The target was the carrier domain-containing protein from Halodesulfovibrio.

Target sequence: MESRFQNIRNVINALFEDKFGIDLIKNGFEKDNFFGKSVQLCASDVVYIFFELEKKYSISLTPDIQSKKFYTLDGLSEIIRNKLP

Starting minibinder sequence: PRELTPEERARAERRKRGIRRKLARLLEKMEYIIEAGKKESVRKFIREVLEEYEELEKEARKLMEDMPDDEELGMMLFIILYYKRYLRRLLA

Co-folded model of the target and the binder:
Amino acid sequence: MESRFQNIRNVINALFEDKFGIDLIKNGFEKDNFFGKSVQLCASDVVYIFFELEKKYSISLTPDIQSKKFYTLDGLSEIIRNKLP
Amino acid sequence: PRELTPEERARAERRKRGIRRKLARLLEKMEYIIEAGKKESVRKFIREVLEEYEELEKEARKLMEDMPDDEELGMMLFIILYYKRYLRRLLA
């Protein structure tokens, strides 16, 4: 049985793969900053994903964008999980 | 992207600190705007803040040419772009 965290993480990972061609989980980048050397995404690409996630889950991520962990797959997934009932 | 010399890195770090300070001031203004919402009385202020974000974006993108894998600069540029879209939606 997959946890809610794992389900959310798989959704986000699929968005990154669909949009950018990178499978963060398969490459072991779950805790790597999106803008660091291993992932090297540009900020405009990530903003697009964040707005899609806000829409998908009907949440606001505005309070969380100043948190450093927000910019990793695992950190973003945990933040979204904590916002869902 | 090549390694920066120590002098180039020092200049880049000073520019990054400048961007950080400007962004911090804009984030304080965002707290006011978010609380005020879509009130007509704040629309001129929202346009002024949006112009400040546009100028800060130009500074950050220019610095990104020297620091393309810098995590903090990437996160700052994300925040700038996120709030630009936020403000544009409020003005729409």
């Amino acid at each position: 049985m997959e946890s809610r965290f794992q389900n959310i993480r798989n959704v986000i990972n699929a968005l990154f793969e669909d949009k950018f061609g990178i499978d963060l989980i398969k490459n072991g980048f779950e805790k790597d900053n999106f803008f660091g050397k291993s992932v090297q995404l540009c900020a405009s690409d990530v903003v697009y994903i964040f707005f899609e996630l806000e829409k998908k889950y009907s949440i606001s991520l505005t309070p969380d964008i100043q948190s450093k962990k927000f910019y990793t797959l695992d950190g973003l997934s945990e933040i979204i999980r904590n916002k869902l009932p | 992207p090549r390694e920066l010399t120590p002098e180039e890195r020092a200049r880049a770090e000073r520019r990054k600190r400048g961007i950080r300070r400007k962004l911090a001031r804009l984030l304080e203004k965002m707290e006011y705007i978010i609380e005020a919402g879509k009130k007509e009385s704040v629309r001129k202020f929202i346009r002024e803040v949006l112009e400040e974000y546009e100028e800060l974006e130009k500074e950050a993108r220019k610095l990104m040419e020297d620091m393309p894998d810098d995590e903090e600069l990437g996160m700052m540029l994300f925040i700038i772009l996120y709030y630009k879209r936020y403000l544009r939606r409020l003005l729409a």

All structures and binding effects described here were predicted from modelled interfaces, not measured.

## Candidate 1

The A36->H/K39->R form was predicted to perform on a par with the starting design, which remained the reference for comparison. Binder positions 36, in helix 1, and 39, in a loop, made no consistent contact with the target before or after replacement, which probably explained the indifference.

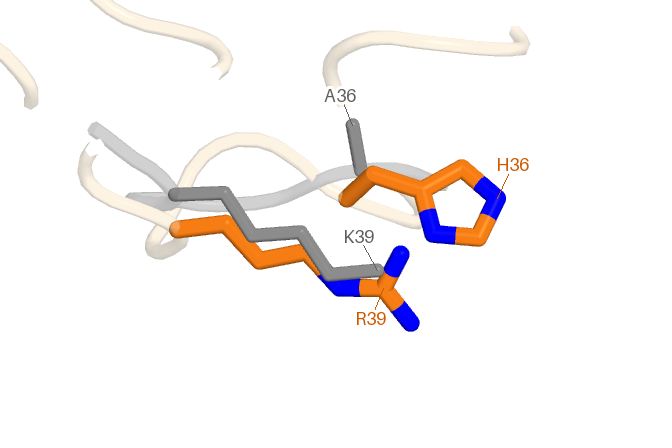
A36->H/K39->R, with old side chains in gray and new ones in orange; target residues, blue in these close-ups, are too distant to appear. Dashes in these pictures mark polar contacts in a single prediction; the text follows the consensus of the predictions, so the two can differ.

## Candidate 2

The E71->Q/L77->F variant reduced predicted binding relative to the reference. In binder helix 3, E71 had rested against target loop residues N33 and G36, whereas the uncharged glutamine retained only N33. Phenylalanine at 77 met target A43 just as leucine had, adding bulk without new partners. Either replacement could have been responsible.

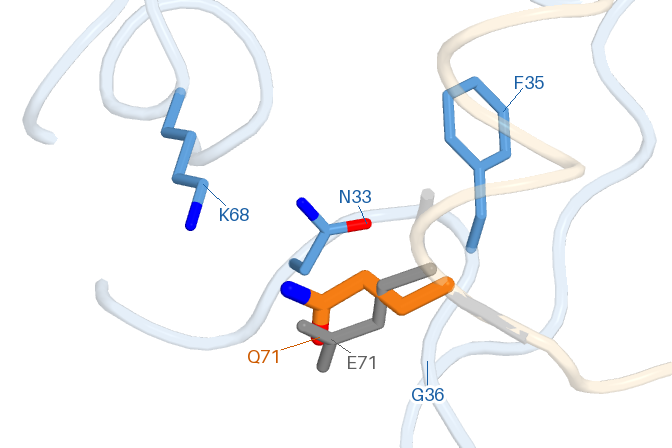
E71->Q beside target N33, F35, G36 and K68.

## Candidate 3

For L81->F/Y82->A, the computed result was a loss of binding. Phenylalanine at binder position 81 kept target A43 and exchanged S44 for V47. Binder Y82 had lain against target F51, T62 and I65 and hydrogen-bonded to E54 and T62; alanine only grazed I65. Binder F78 also lost target F35, although binder Y83 gained a hydrogen bond to target Q66. Removing the tyrosine's ring and hydroxyl was a plausible cause, but was not tested alone.

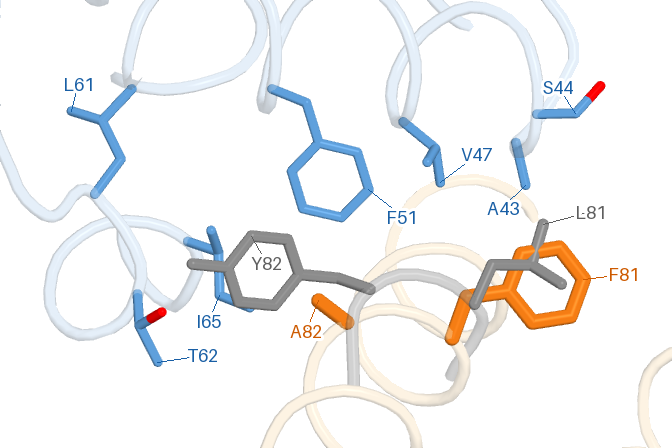
L81->F/Y82->A near target A43, V47, F51, T62 and I65.

## Candidate 4

Calculations indicated that M75->F/R89->W strongly disfavored complex formation. Binder M75, in helix 3, had fitted against target F35, K68 and Y71. Phenylalanine lost F35 and met Q66 instead, suggesting that a rigid ring could not follow methionine's flexible path. Further along the helix, tryptophan gave up the contact between binder R89 and target F51, so both replacements may have contributed.

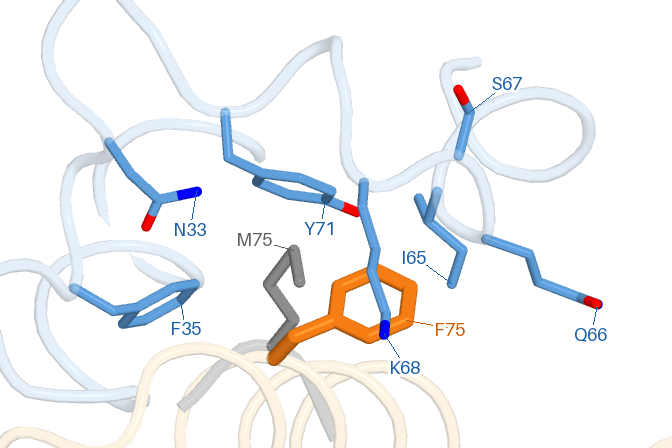
M75->F among target F35, Q66, K68 and Y71.

## Candidate 5

M75->F/F78->I produced much weaker predicted binding. Binder F78 had occupied a hydrophobic pocket formed by target F35, V46, V47, F50, I65, F70 and Y71. The smaller isoleucine reached F35, A43, V46 and Y71 but missed the rest. Phenylalanine at 75 lost target F35 and K68, and binder E71 left target N33 and G36. The recurrence of M75->F in a large loss cast suspicion on it without isolating its effect.

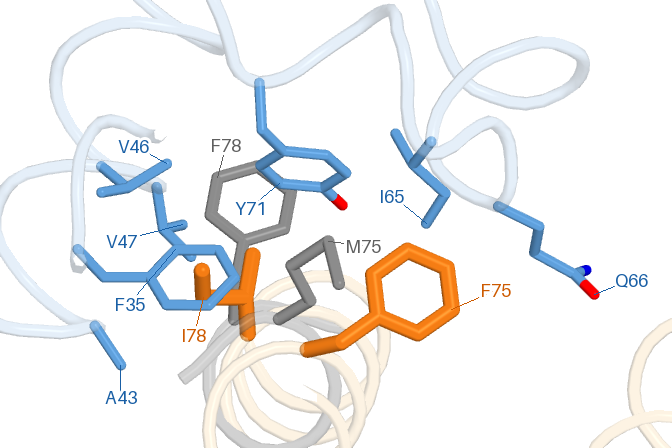
M75->F/F78->I near target F35, V46, V47, Q66 and Y71.

## Candidate 6

The F78->I/R89->K variant was expected to bind less well than the reference. Lysine preserved both the charge at binder position 89 and its contact with target F51, while isoleucine again lost target V47, F50, I65 and F70. Binder D69 left target K37, and binder E71 traded its earlier packing for contact with target F35 and a hydrogen bond to N33. An underfilled pocket seemed the likelier explanation.

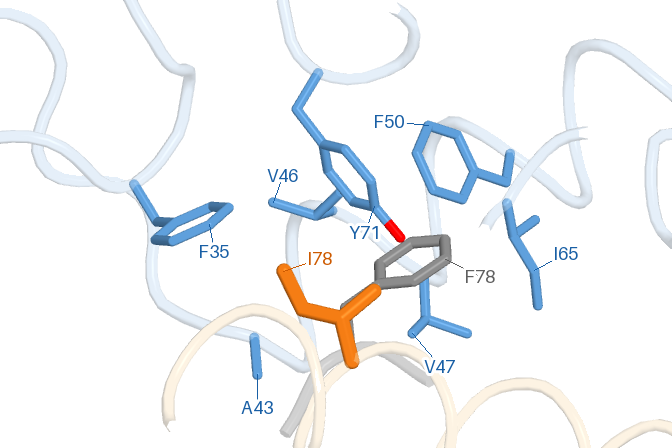
F78->I among target F35, V46, V47, F50, I65 and Y71.

## Candidate 7

The F78->N form performed far worse than the reference in the prediction. The complex could not be modelled reliably, so no new contacts could be assigned. Asparagine is small and polar, and burying its amide in the target's hydrophobic pocket would presumably sacrifice both packing and hydrogen bonds to water.

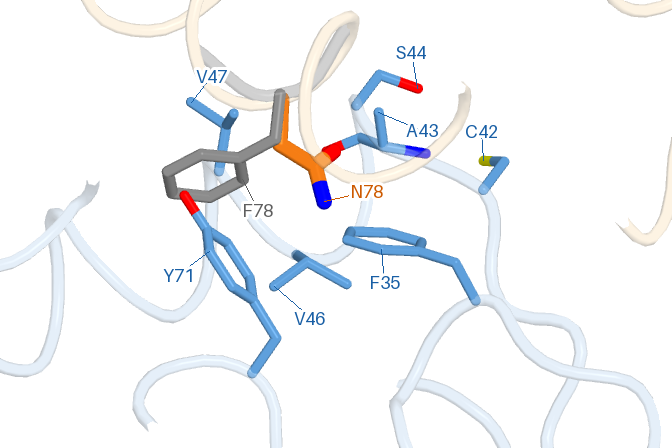
F78->N laid onto the reference pose, near target F35, V46, V47 and Y71.

## Candidate 8

L81->V did essentially nothing to predicted binding and was not retained. Binder L81 had touched target A43 and S44; valine touched V47 instead, and binder R61 gained a hydrogen bond to target S44. A smaller aliphatic side chain apparently sufficed beside this target helix, perhaps helped by the new bond.

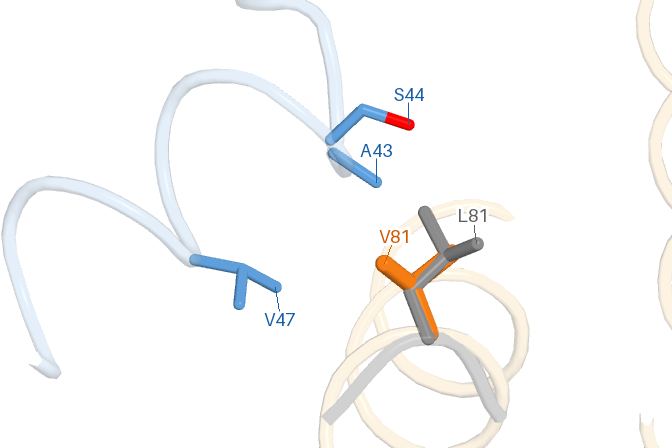
L81->V beside target A43, S44 and V47.

## Candidate 9

The binding prediction for L27->I/M75->Q was no change, and the reference stood. In binder helix 1, isoleucine maintained the leucine's contact with target Q66. Glutamine at 75 lost target F35 and K68 but kept Y71 and hydrogen-bonded to the backbone of Q66. A flexible polar side chain thus seemed able to offset lost packing with a hydrogen bond.

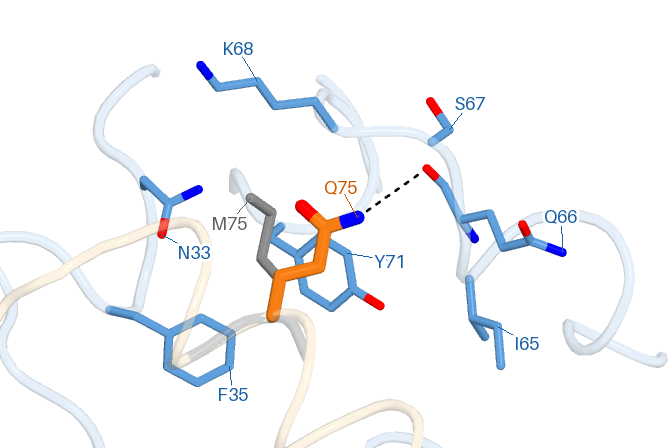
M75->Q near target F35, Q66, K68 and Y71.

## Candidate 10

Calculations indicated that E71->L disfavored complex formation. Leucine kept target N33 and exchanged G36 for F35, while binder D69 lost target K37. Touching an aromatic residue evidently did not compensate. Together with the earlier glutamine variant, this suggested that the target loop preferred glutamate at binder position 71, although no salt bridge was identified to explain why.

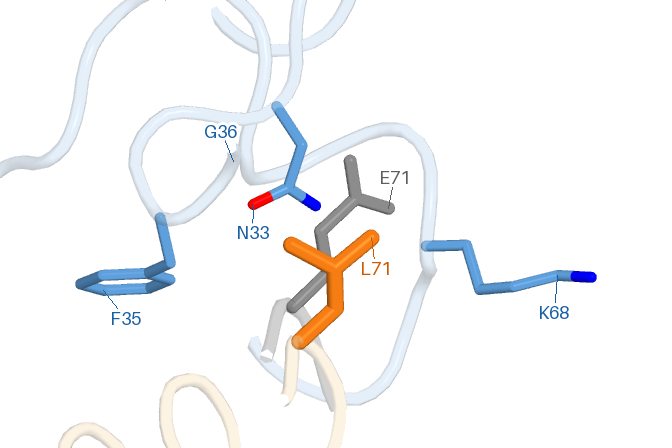
E71->L beside target N33, F35, G36 and K68.

## Candidate 11

I79->V/Y82->E produced weaker predicted binding. Valine at binder position 79 still touched target I65. Glutamate at 82 met target F50 and I65 but lost F51, T62 and the tyrosine's hydrogen bonds, bringing a charge to a largely nonpolar surface near the acidic target E54. Binder Y83 formed hydrogen bonds to target Q66 and the T62 backbone, while binder D69, M75 and F78 each shed contact. Loss of the tyrosine was again a likely but unisolated cause.

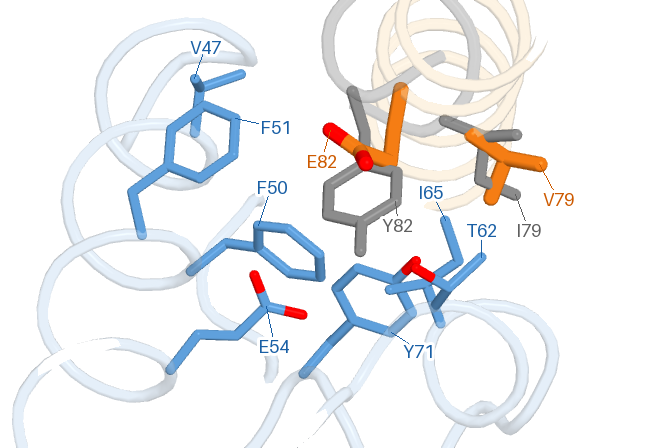
I79->V/Y82->E near target F50, F51, E54, T62 and I65.

## Candidate 12

The D70->L variant was expected to bind about as well as the reference and was not kept. Both side chains at this binder loop position merely brushed target F35, so the added hydrophobicity probably had little surface to act on. Neighboring binder D69 lost target K37 without evident cost.

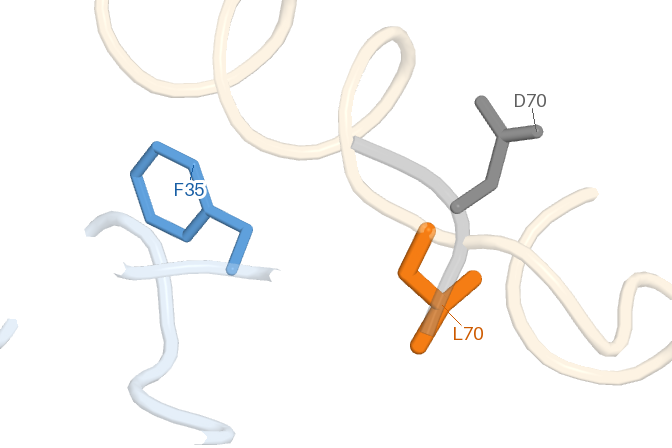
D70->L beside target F35.

## Candidate 13

The D69->Y form was predicted to perform better than the reference and took its place. Aspartate in this binder loop had touched only target K37. Tyrosine lay along target G36, K37 and Q40 and hydrogen-bonded to Q40. Its ring probably suited the exposed glycine backbone and the aliphatic stem of the lysine, while its polar end could engage the glutamine. All subsequent candidates carried Y69.

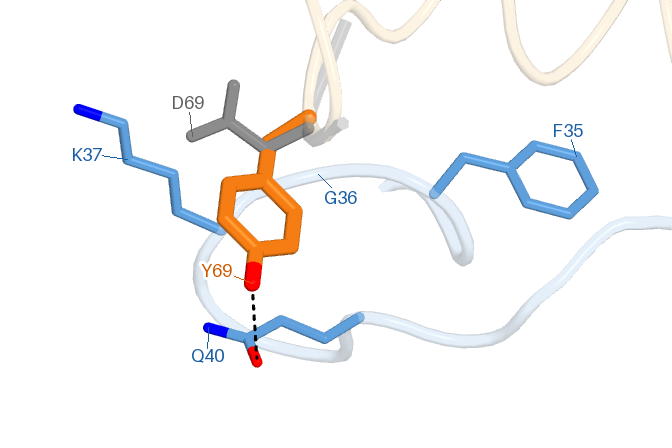
D69->Y beside target G36, K37 and Q40.

## Candidate 14

Relative to the new reference, M75->E left predicted binding essentially unchanged and was not adopted. Glutamate retained target F35 and Y71, lost K68 and hydrogen-bonded to N33. Binder Y82 gained target F50 but lost its bond to E54, and binder R89 left target F51. Like glutamine, glutamate suggested that a flexible, unbranched shape mattered more at position 75 than hydrophobicity.

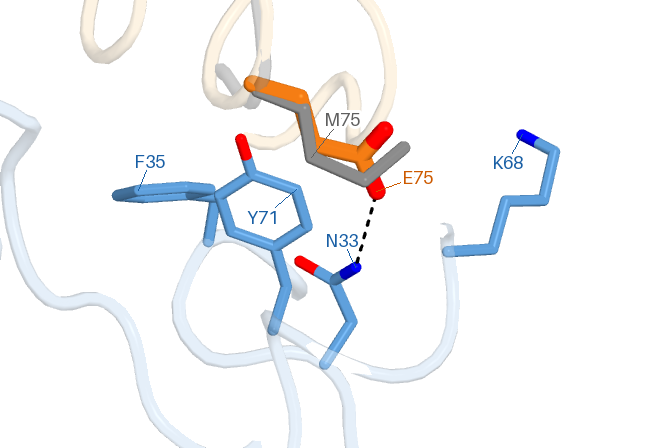
M75->E among target N33, F35, K68 and Y71.

## Candidate 15

For F78->V, the computed result was a loss of binding. Valine still touched much of the target pocket and added A43, but no longer reached I65 or F70. Binder L81 also lost target S44, and binder R89 lost target F51. This single replacement suggested that hydrophobic character was insufficient at position 78 without the volume or flat shape of the ring.

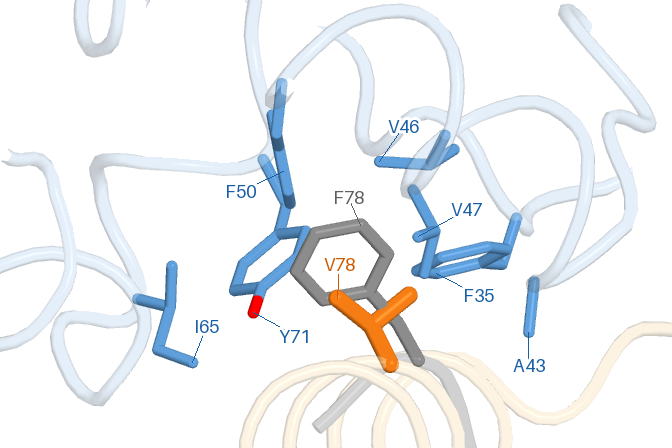
F78->V among target F35, V46, V47, F50, I65 and Y71.

## Candidate 16

Calculations indicated that I34->N/G74->Y strongly disfavored complex formation. Binder G74, in helix 3, had only skimmed target F35 and A43. Tyrosine pressed against F35 and C42, while binder F78 lost F35, Y82 lost its bond to target E54, and Y83 lost target T62. The ring may have crowded a close approach between the proteins. However, asparagine at 34, which ended a marginal contact with target T62, might also have disturbed the packing of binder helix 1.

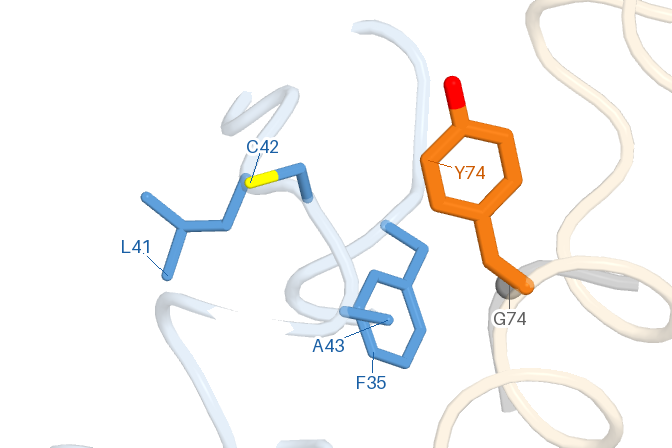
G74->Y beside target F35, L41, C42 and A43.

## Candidate 17

L77->D/I79->L produced tighter predicted binding and became the reference. Aspartate at binder position 77 made only glancing contact with target A43, where leucine had packed, and leucine at 79 kept the isoleucine's contact with target I65. Binder Y82 shifted from target F51 to F50, while binder F78 lost target F50 and F70. These contacts did not explain the gain. Leucine favors helices more than isoleucine does and may have helped helix 3 settle, but neither replacement was tested alone.

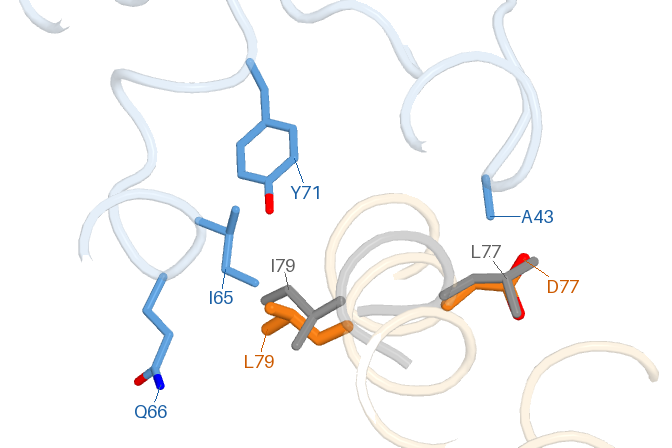
L77->D/I79->L near target A43, I65, Q66 and Y71.

## The final design

The best design combined D69->Y/L77->D/I79->L and was predicted, with a confidently modelled interface, to bind far better than the starting design.

Final sequence: PRELTPEERARAERRKRGIRRKLARLLEKMEYIIEAGKKESVRKFIREVLEEYEELEKEARKLMEDMPYDEELGMMDFLILYYKRYLRRLLA

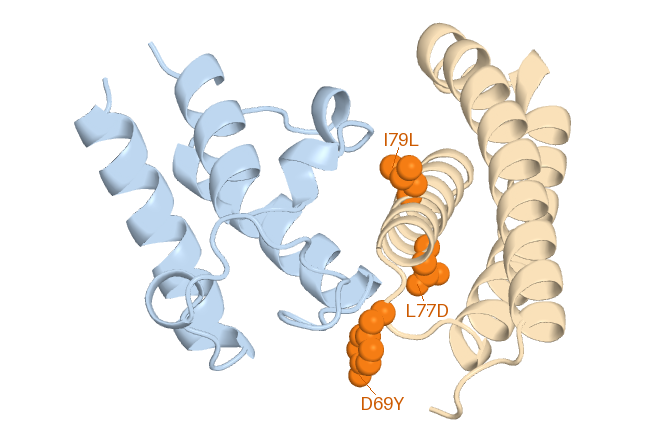
The final complex, with the target in pale blue, the binder in pale orange and the replaced side chains as orange spheres.

The predictions favored an interface carried by binder helix 3 and the preceding loop. At its center, they favored phenylalanine at 78, finally seated among target F35, A43, V46, V47, I65 and Y71. Tyrosine was preferred at 82, against target F50, T62 and I65 with a hydrogen bond to T62, although it was only ever replaced in pairs. Toward the target's N33 to Q40 loop, the models favored tyrosine at binder position 69 and glutamate at 71.

The surrounding binder positions were more permissive. Position 75 accepted flexible methionine, glutamine or glutamate, and 81 accepted leucine or valine. Aspartate at 77 and leucine at 79 were favored as a pair, with L79 and the unchanged Y83 both meeting target I65.

The predictions argued most directly against smaller or polar side chains at binder position 78 and leucine at 71. On evidence from paired replacements, they also discouraged aromatic rings at 74 and 75 and removal of the ring at 82.